Interviewer: How does a small protein grip a pocket lined with charged and polar groups, yet bordered by greasy side chains and exposed backbone? That is the problem at this site on adenine phosphoribosyltransferase from Flavobacterium johnsoniae.

The target sequence is: MKIENYIRDIQGFPKEGILFKDITPLLNNVEARQECLSILVNSLKGQKIDKVVGAESRGFFFGMLLAQELKAGFIPVRKPKKLPFDIISASYELEYGTDSLEMHIDAIKKGDRVLIHDDVLATGGTAKAVCELVEKLGGEIVQCNFLMELTFLNGRKKIKEYPVFAALTY

The starting minibinder is: RRPTHLSEVLMEPIPTNEGKGGDGYVLIFRDRETGEVLDYAVTYSPILSAEWAEEAIEEFLKKHNIKR

Structure prediction before any mutation:
């Protein structure tokens, strides 16, 4: 089974000539989703994980599945003003300006072995910001883990100090 | 060697988490025959609009001397 077969091609969205890649069938198919989860878990080669950090919101889907499978805690990272309680933040650059990501101050204990997950590695800006949040709390990043990498954007460069795995490359 | 007509180009948007306040998109321009990425355009809008896509396509065509 190839998990890319569960990525739907939608012709003509948002306009004629464009082929939209829709990943919702992967999420909706039990066997394909389990295969994808297995690929992501196997990339860790049996390393112990204490916490999985998932980025809002598309990183929450496989992020929580990974946490459950690895018997690890799940930590959401969210856009500003969505998490209640005390937070820490880190910034990343946009073309015009910046944005930030937030995590609870008690999410990571010093020495926790942490898996960072998101659905797409693009420019690496959000991935780097998540890495910074984890390290601010003393976590040890075991791997940055993605469903898909857009290799032509060279996002790996921003997180080159950490192991990186992507199940699919574009 | 290089595409000369838009019909030789595959155009694929991919959603990202790198948009302001939410999602964004990367529109990939790919050689239909070889699979090579020729260029891309980025939006920081959670809405992938036909108007933005048309602007991105026009810029791509002009930059690469490709005919519609």
């Amino acid at each position: 089974m190839k998990i890319e077969n569960y990525i739907r091609d939608i012709q003509g969205f948002p306009k004629e000539g464009i082929l939209f890649k829709d990943i919702t069938p992967l999420l909706n198919n039990v066997e394909a989703r389990q295969e994808c989860l297995s690929i992501l878990v196997n990339s860790l080669k049996g390393q112990k994980i204490d916490k999985v950090v998932g980025a809002e919101s598309r990183g929450f889907f496989f992020g929580m599945l990974l946490a459950q499978e690895l018997k690890a805690g799940f930590i959401p990272v969210r856009k500003p003003k969505k998490l209640p309680f005390d937070i820490i933040s880190a910034s990343y650059e946009l073309e015009y300006g910046t944005d930030s990501l937030e995590m609870h101050i008690d999410a990571i204990k010093k020495g926790d072995r942490v898996l960072i997950h998101d659905d797409v590695l693009a420019t690496g800006g959000t991935a780097k910001a998540v890495c910074e949040l984890v390290e601010k709390l003393g976590g040890e990043i075991v791997q940055c883990n993605f469903l898909m990498e857009l290799t032509f954007l060279n996002g790996r460069k921003k997180i080159k100090e950490y192991p990186v795995f992507a199940a699919l490359t574009y | 060697r290089r595409p000369t007509h838009l019909s030789e180009v595959l155009m694929e948007p991919i959603p990202t988490n790198e948009g302001k306040g939410g999602d964004g998109y990367v529109l990939i321009f790919r050689d239909r025959e070889t699979g090579e990425v020729l260029d891309y355009a980025v939006t920081y809008s959670p809405i992938l609009s036909a108007e933005w896509a048309e602007e991105a396509i026009e810029e791509f065509l002009k930059k690469h001397n490709i005919k519609r």

Designer: Its first strand runs along the target's Leu19 to Lys21, a loop enters the pocket near the target's Arg58 and Thr123, and its other strands cover the target's Phe152. These structures and all effects on binding are a model's plausible guesses, not measurements. Each trial is compared with the parent, the best design so far.

Interviewer: What happens with lysine 20 to histidine and glutamate 54 to aspartate?

Designer: Predicted binding is essentially unchanged, so the parent stays. In the binder's loop, His20 rests on the target's Leu94 as lysine does. On its helix, Asp54 keeps the salt bridge to the target's Lys15. Binder Ala50 loses touch with the target's Pro14, at no evident cost.

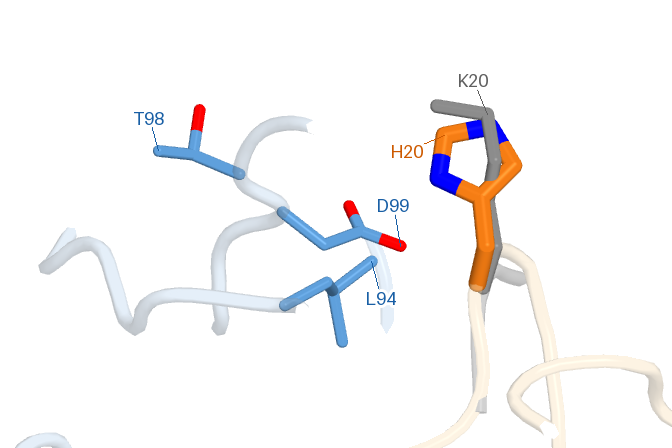
Lysine 20 to histidine near the target's Leu94 and Asp99, with the old side chain gray, the new one orange and target residues blue. These views use one predicted model apiece and draw its polar contacts as dashes; the text goes by what most predictions agree on, which may be fewer bonds.

Interviewer: And threonine 16 to alanine, asparagine 17 to aspartate, aspartate 23 to threonine and arginine 30 to leucine?

Designer: They are predicted to diminish binding sharply, leaving no reliable placement. In the parent, Thr16 and Asp23 engage the target's Arg58, while Arg30 hardly reaches the target. The loop's Asn17 hydrogen-bonds to the target's Arg58, Asp118 and Glu56 backbone. Aspartate cannot donate as an amide does and might repel Asp118, though any of these mutations could contribute.

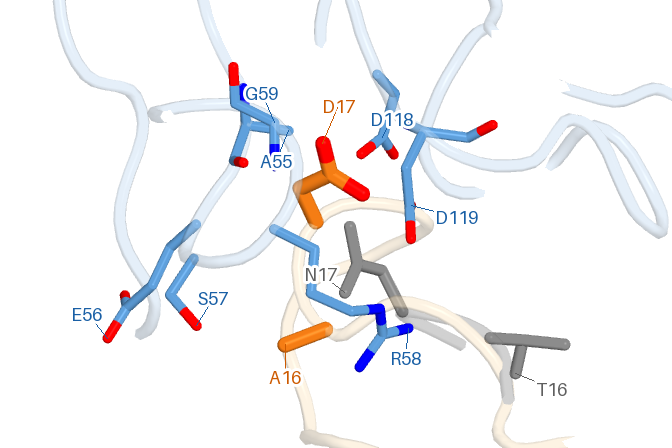
Asparagine 17 to aspartate and threonine 16 to alanine, overlaid on the parent's pose near the target's Arg58 and Asp118.

Interviewer: What about glutamate 18 to valine, tyrosine 44 to phenylalanine, alanine 53 to proline and isoleucine 57 to valine?

Designer: This set is predicted to diminish binding, and its pose is uncertain. The parent's Glu18 hydrogen-bonds to the target's Thr123 side chain and the backbone of Thr123 and Gly124, which valine's side chain cannot do. Binder Tyr44 lies on the target's Leu94 and Glu95, and helix residues Ala53 and Ile57 sit by the target's Lys15, so there are other suspects.

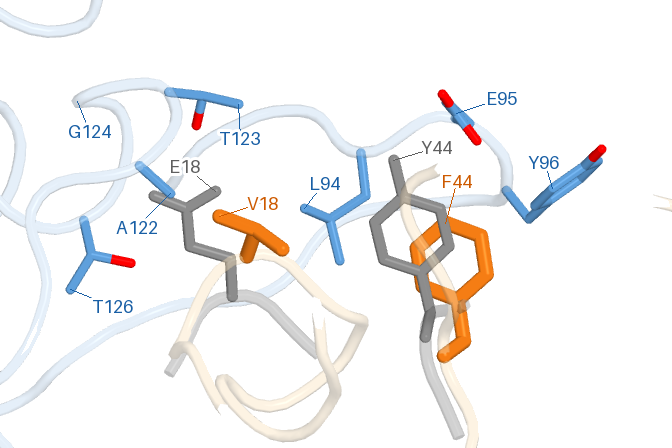
Glutamate 18 to valine and tyrosine 44 to phenylalanine, with the target's Thr123, Gly124 and Leu94.

Interviewer: How do leucine 10 to valine and proline 15 to glutamine fare, on the first strand?

Designer: They leave predicted binding about level, and the parent stands. Binder Val10 still meets the target's Leu19. Gln15 adds hydrogen bonds to the target's Arg58, but the binder's loop loses bonds to the target's Glu56 and Lys79, so gains and losses may cancel.

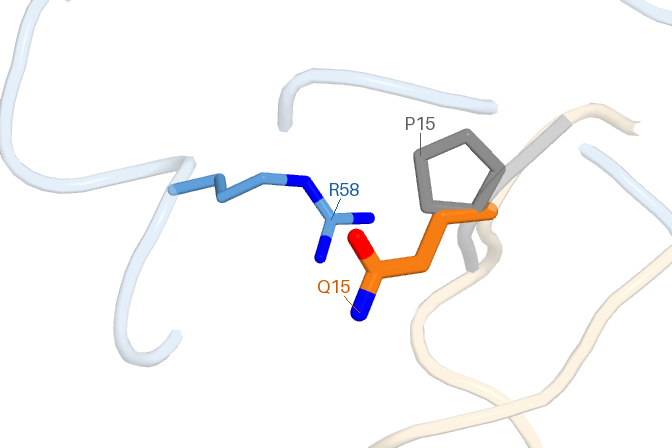
Proline 15 to glutamine beside the target's Arg58.

Interviewer: Suppose we take proline 15 to lysine and aspartate 23 to valine?

Designer: The model expects these to diminish binding greatly and finds no dependable pose. In the parent, both positions contact the target's Arg58. Bringing a positive charge beside that arginine while removing a negative one plausibly creates repulsion.

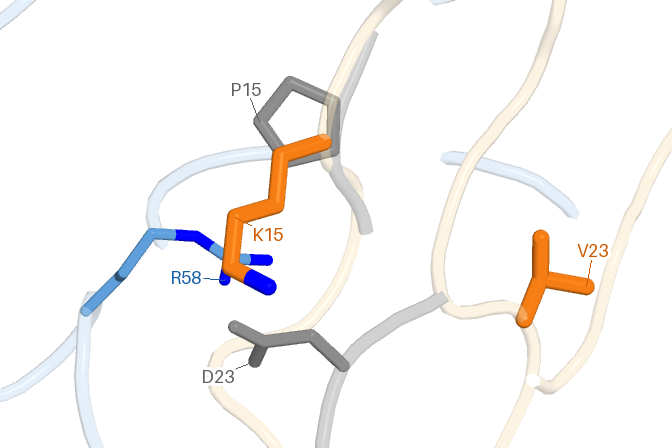
Proline 15 to lysine and aspartate 23 to valine, overlaid on the parent's pose by the target's Arg58.

Interviewer: And methionine 11 to arginine with serine 49 to proline?

Designer: That pair is predicted to diminish binding severely, with no settled placement. The parent's Met11 lies against the target's Gly17 and Ile18 and pairs backbones with Leu19. A charged side chain may suit that spot poorly. Binder Ser49 only grazes the target's Pro14, but proline could reshape its loop.

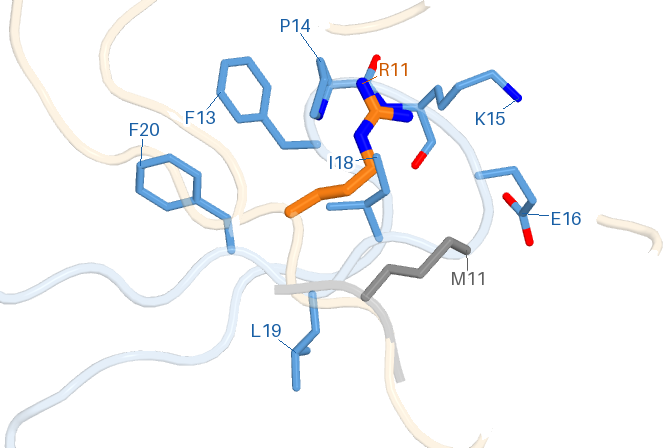
Methionine 11 to arginine, overlaid on the parent's pose near the target's Ile18 and Leu19.

Interviewer: What follows from leucine 10 to histidine, aspartate 23 to asparagine, isoleucine 28 to leucine and alanine 53 to proline?

Designer: Together they are predicted to diminish binding steeply, and the pose becomes unreliable. The parent's Leu10 and Ile28 make nonpolar contacts with the target's Leu19 and Phe152, respectively. Those could suffer, the salt bridge from binder position 23 goes, and proline may strain the helix. These effects cannot be separated.

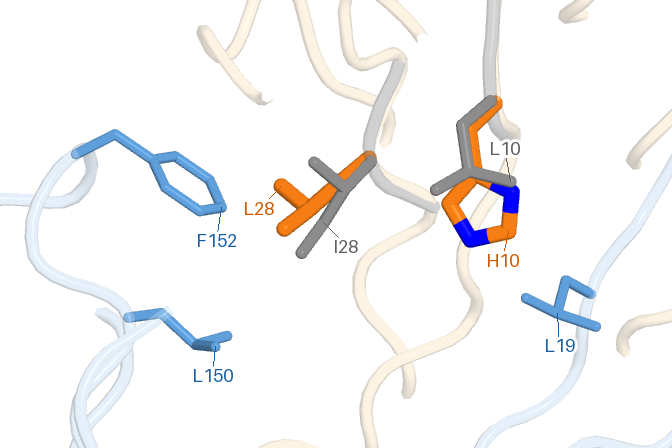
Isoleucine 28 to leucine and leucine 10 to histidine, overlaid on the parent's pose with the target's Phe152 and Leu19.

Interviewer: What of leucine 48 to methionine and alanine 50 to tyrosine?

Designer: They diminish predicted binding and leave the placement in doubt. The parent's Leu48 nestles among the target's Phe13, Pro14 and Phe20, with Ala50 also against Pro14. A more flexible methionine might fit less snugly, or tyrosine might crowd the patch.

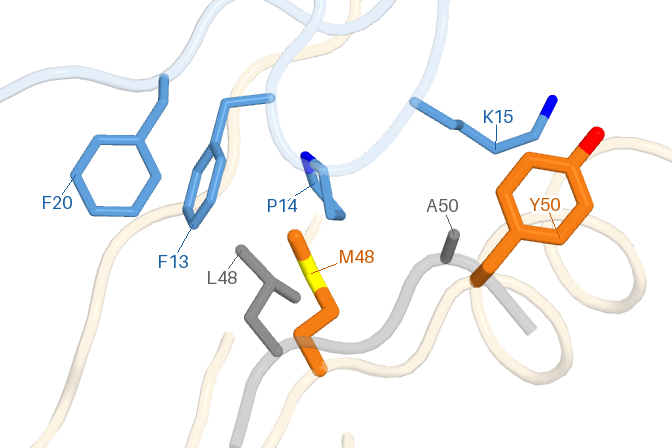
Leucine 48 to methionine and alanine 50 to tyrosine near the target's Phe13, Pro14 and Phe20.

Interviewer: Consider asparagine 17 to lysine, glutamate 18 to lysine, glycine 19 to alanine and arginine 30 to methionine.

Designer: These are predicted to diminish binding heavily, without a trustworthy pose. The lysines replace the loop's hydrogen-bonding side chains and bring positive charge near the target's Arg58 and Lys79. Binder Gly19, whose backbone bonds to Lys79, may also need a shape that alanine resists.

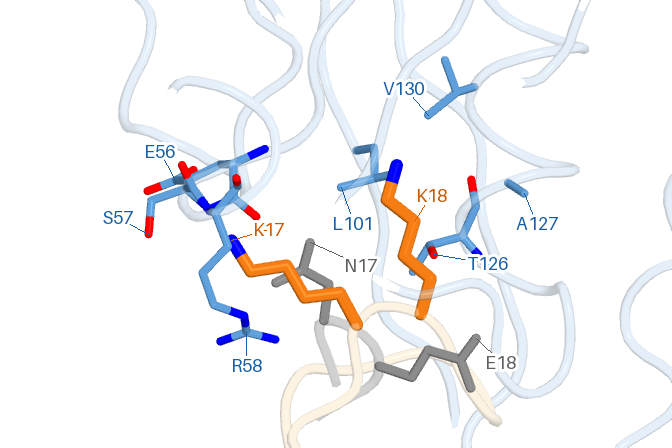
Asparagine 17 to lysine and glutamate 18 to lysine, overlaid on the parent's pose near the target's Arg58 and Thr126.

Interviewer: And glycine 22 to tyrosine with tyrosine 40 to valine?

Designer: Expect them to diminish binding markedly, as no clear pose emerges. The parent's Tyr40, on the third strand, covers the target's Phe152 and Leu153, and valine probably falls short. Its Gly22 only brushes the target's Lys79, but a bulky ring could distort that loop.

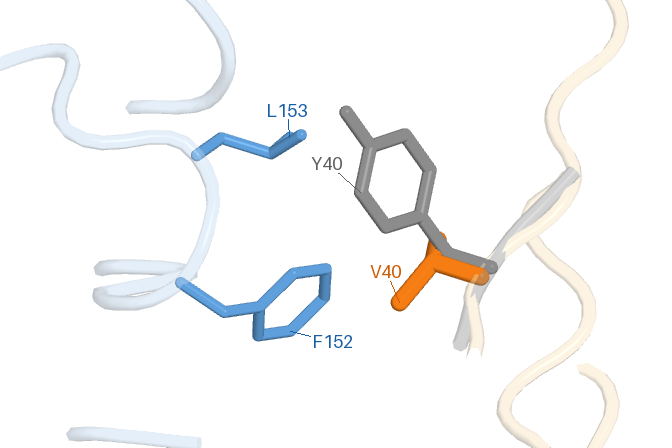
Tyrosine 40 to valine, overlaid on the parent's pose by the target's Phe152 and Leu153.

Interviewer: How about glutamate 12 to alanine and glutamate 18 to arginine?

Designer: The pair is predicted to diminish binding, with an uncertain placement. Binder Ala12 cannot keep glutamate's salt bridge to the target's Lys21. Arg18 reverses the charge facing the backbone around the target's Thr123, whose NH groups presumably prefer a carboxylate.

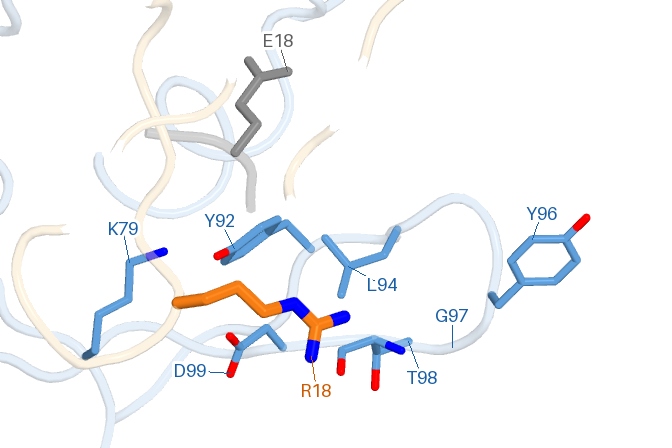
Glutamate 18 to arginine, overlaid on the parent's pose near the target's Lys79, Tyr92 and Asp99.

Interviewer: What do glycine 19 to glutamate and glutamate 54 to glutamine do?

Designer: They are predicted to diminish binding drastically, and the model cannot place the binder with confidence. Glu19 adds bulk and charge to a loop already deep in the pocket. Binder Gln54 gives up the charge that pairs with the target's Lys15. Either could matter.

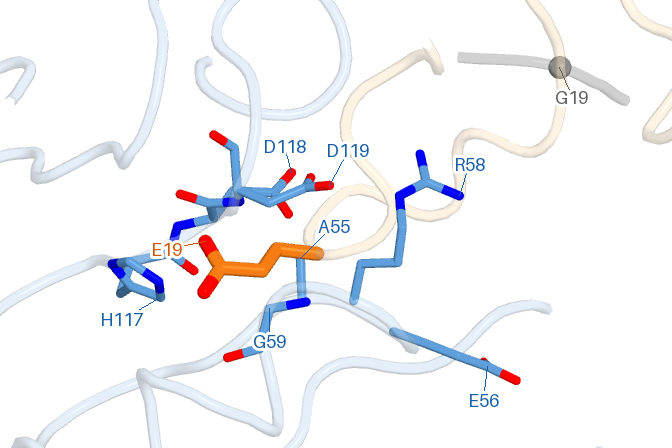
Glycine 19 to glutamate, overlaid on the parent's pose near the target's Glu56, Arg58 and Asp118.

Interviewer: And leucine 10 to histidine with glutamate 54 to glutamine?

Designer: These too diminish predicted binding sharply, with no firm pose. At binder position 54, aspartate is tolerated while both glutamine variants fare badly, which hints that charge matters. But histidine may also be too polar against the target's Leu19.

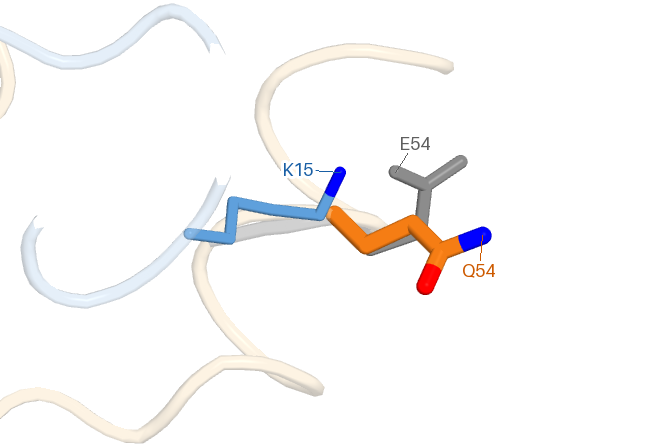
Glutamate 54 to glutamine, overlaid on the parent's pose beside the target's Lys15.

Interviewer: What about glutamate 12 to glutamine and tyrosine 40 to phenylalanine?

Designer: They are predicted to diminish binding greatly, leaving the pose unresolved. Binder Gln12 forfeits the salt bridge to the target's Lys21, as alanine does. Phe40 keeps a ring for the target's Phe152 and loses only a hydroxyl, so I lean toward the lost charge as the cause, without proof.

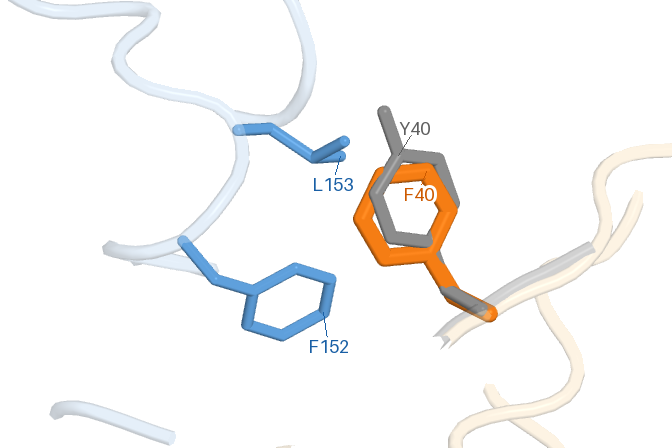
Tyrosine 40 to phenylalanine, overlaid on the parent's pose by the target's Phe152 and Leu153.

Interviewer: What happens with proline 13 to alanine and lysine 20 to glutamate?

Designer: They are predicted to boost binding greatly, and both carry into a new parent. Binder Pro13 touches the target's Ile18 and Phe20 but has no backbone NH. Ala13 keeps the Phe20 contact and forms backbone hydrogen bonds with the target's Leu19 and Lys21, extending the strand pairing, although binder Ile14 loses some nonpolar contacts. Glu20 still rests on the target's Leu94. The pairing is the likelier explanation, but the charge reversal may help too.

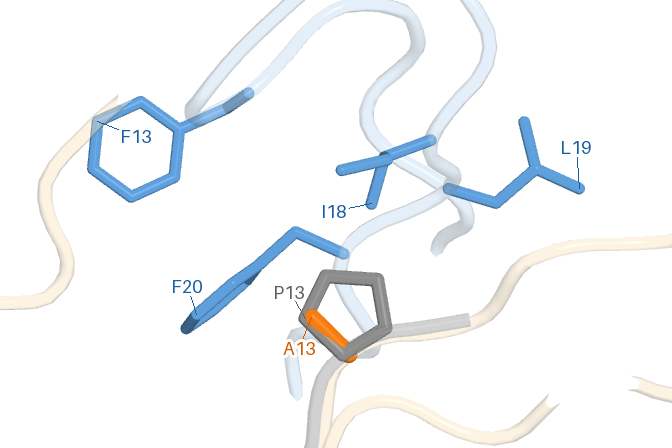
Proline 13 to alanine alongside the target's Ile18, Leu19 and Phe20.

Interviewer: From there, what about proline 15 to methionine, aspartate 23 to proline, valine 42 to isoleucine and glutamate 59 to lysine?

Designer: The set is predicted to boost binding, and all of it passes into the next parent. Binder Met15 loses proline's contact with the target's Phe20 but lies along Arg58 and hydrogen-bonds to it through the backbone. Binder Gly19 regains its bond to the target's Lys79. Asp23 only skims Arg58 in this parent, so Pro23 probably sacrifices little by making no steady contact. Binder Ile42 touches the target lightly and Lys59 has no lasting contact. No single mutation can take the credit.

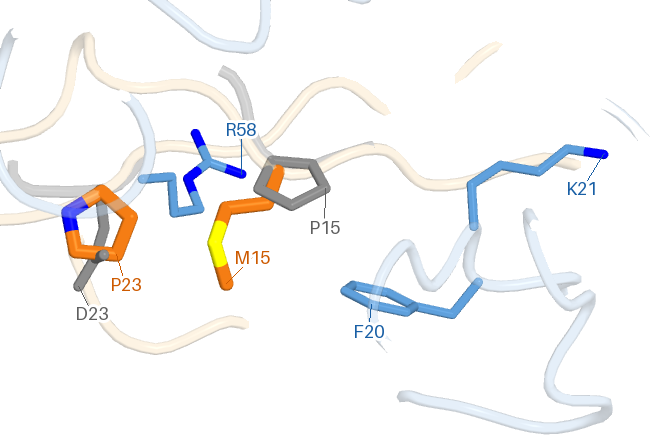
Proline 15 to methionine and aspartate 23 to proline, with the target's Phe20, Lys21 and Arg58.

Interviewer: And leucine 10 to serine, threonine 16 to leucine, tyrosine 25 to leucine and leucine 27 to phenylalanine?

Designer: They are predicted to diminish binding substantially, so the parent stays. Binder Leu25 and Phe27, on the second strand, gain contact with the target's Pro14, and Leu16 still meets the target's Ala122. But Ser10 lets go of the target's Leu19, and binder Glu18 loses its hold on the target's Ala122, Gly124 and Thr126. The added packing apparently cannot offset those losses.

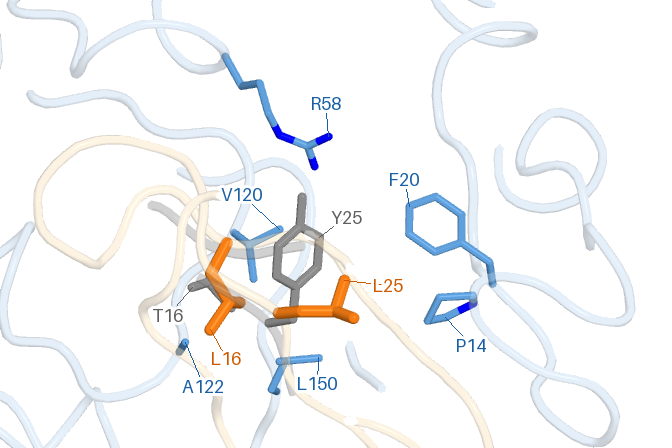
Threonine 16 to leucine and tyrosine 25 to leucine near the target's Pro14, Phe20 and Ala122.

Interviewer: Which design comes out best overall?

Designer: The one carrying Ala13, Met15, Glu20, Pro23, Ile42 and Lys59. Its interface is confidently modelled, and it is predicted to bind far better than the start.

Its sequence is: RRPTHLSEVLMEAIMTNEGEGGPGYVLIFRDRETGEVLDYAITYSPILSAEWAEEAIEKFLKKHNIKR

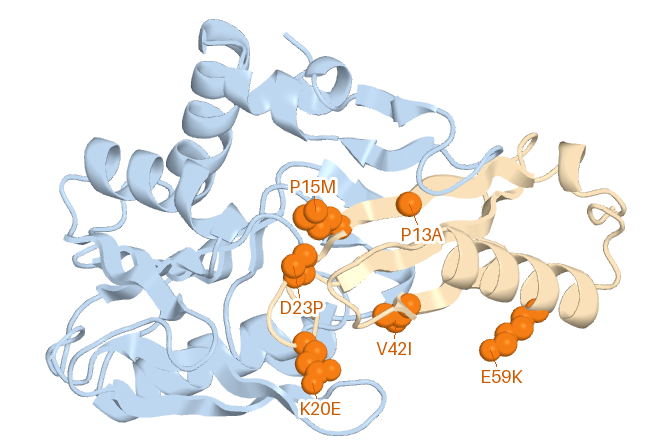
The final complex, with the target pale blue, the binder pale orange and side chains that differ from the start as orange spheres.

Interviewer: So what does this target want from a binder?

Designer: With the caution that the mutations all come in groups, the predictions favor a strand that pairs with the target's Leu19 and Lys21, with nonpolar residues at binder positions 10 and 11 and a free backbone NH at 13. In the pocket, they favor the binder's Asn17 amide, Glu18 carboxylate and glycines at 19 and 22, with an uncharged residue at 15 beside the target's Arg58. Acidic residues at binder positions 12 and 54 suit the target's Lys21 and Lys15, respectively. Binder Ile28 and Tyr40 cover the target's Phe152, and Leu48 fills the patch by its Phe13 and Phe20.

Binder position 20 accepts varied side chains, and 23 can do without its charge in the final design. The predictions argue against positive charge at binder positions 15, 17 and 18, bulk in place of the loop glycines, neutralizing the acids at 12 and 54, and proline where the strand needs to donate a hydrogen bond.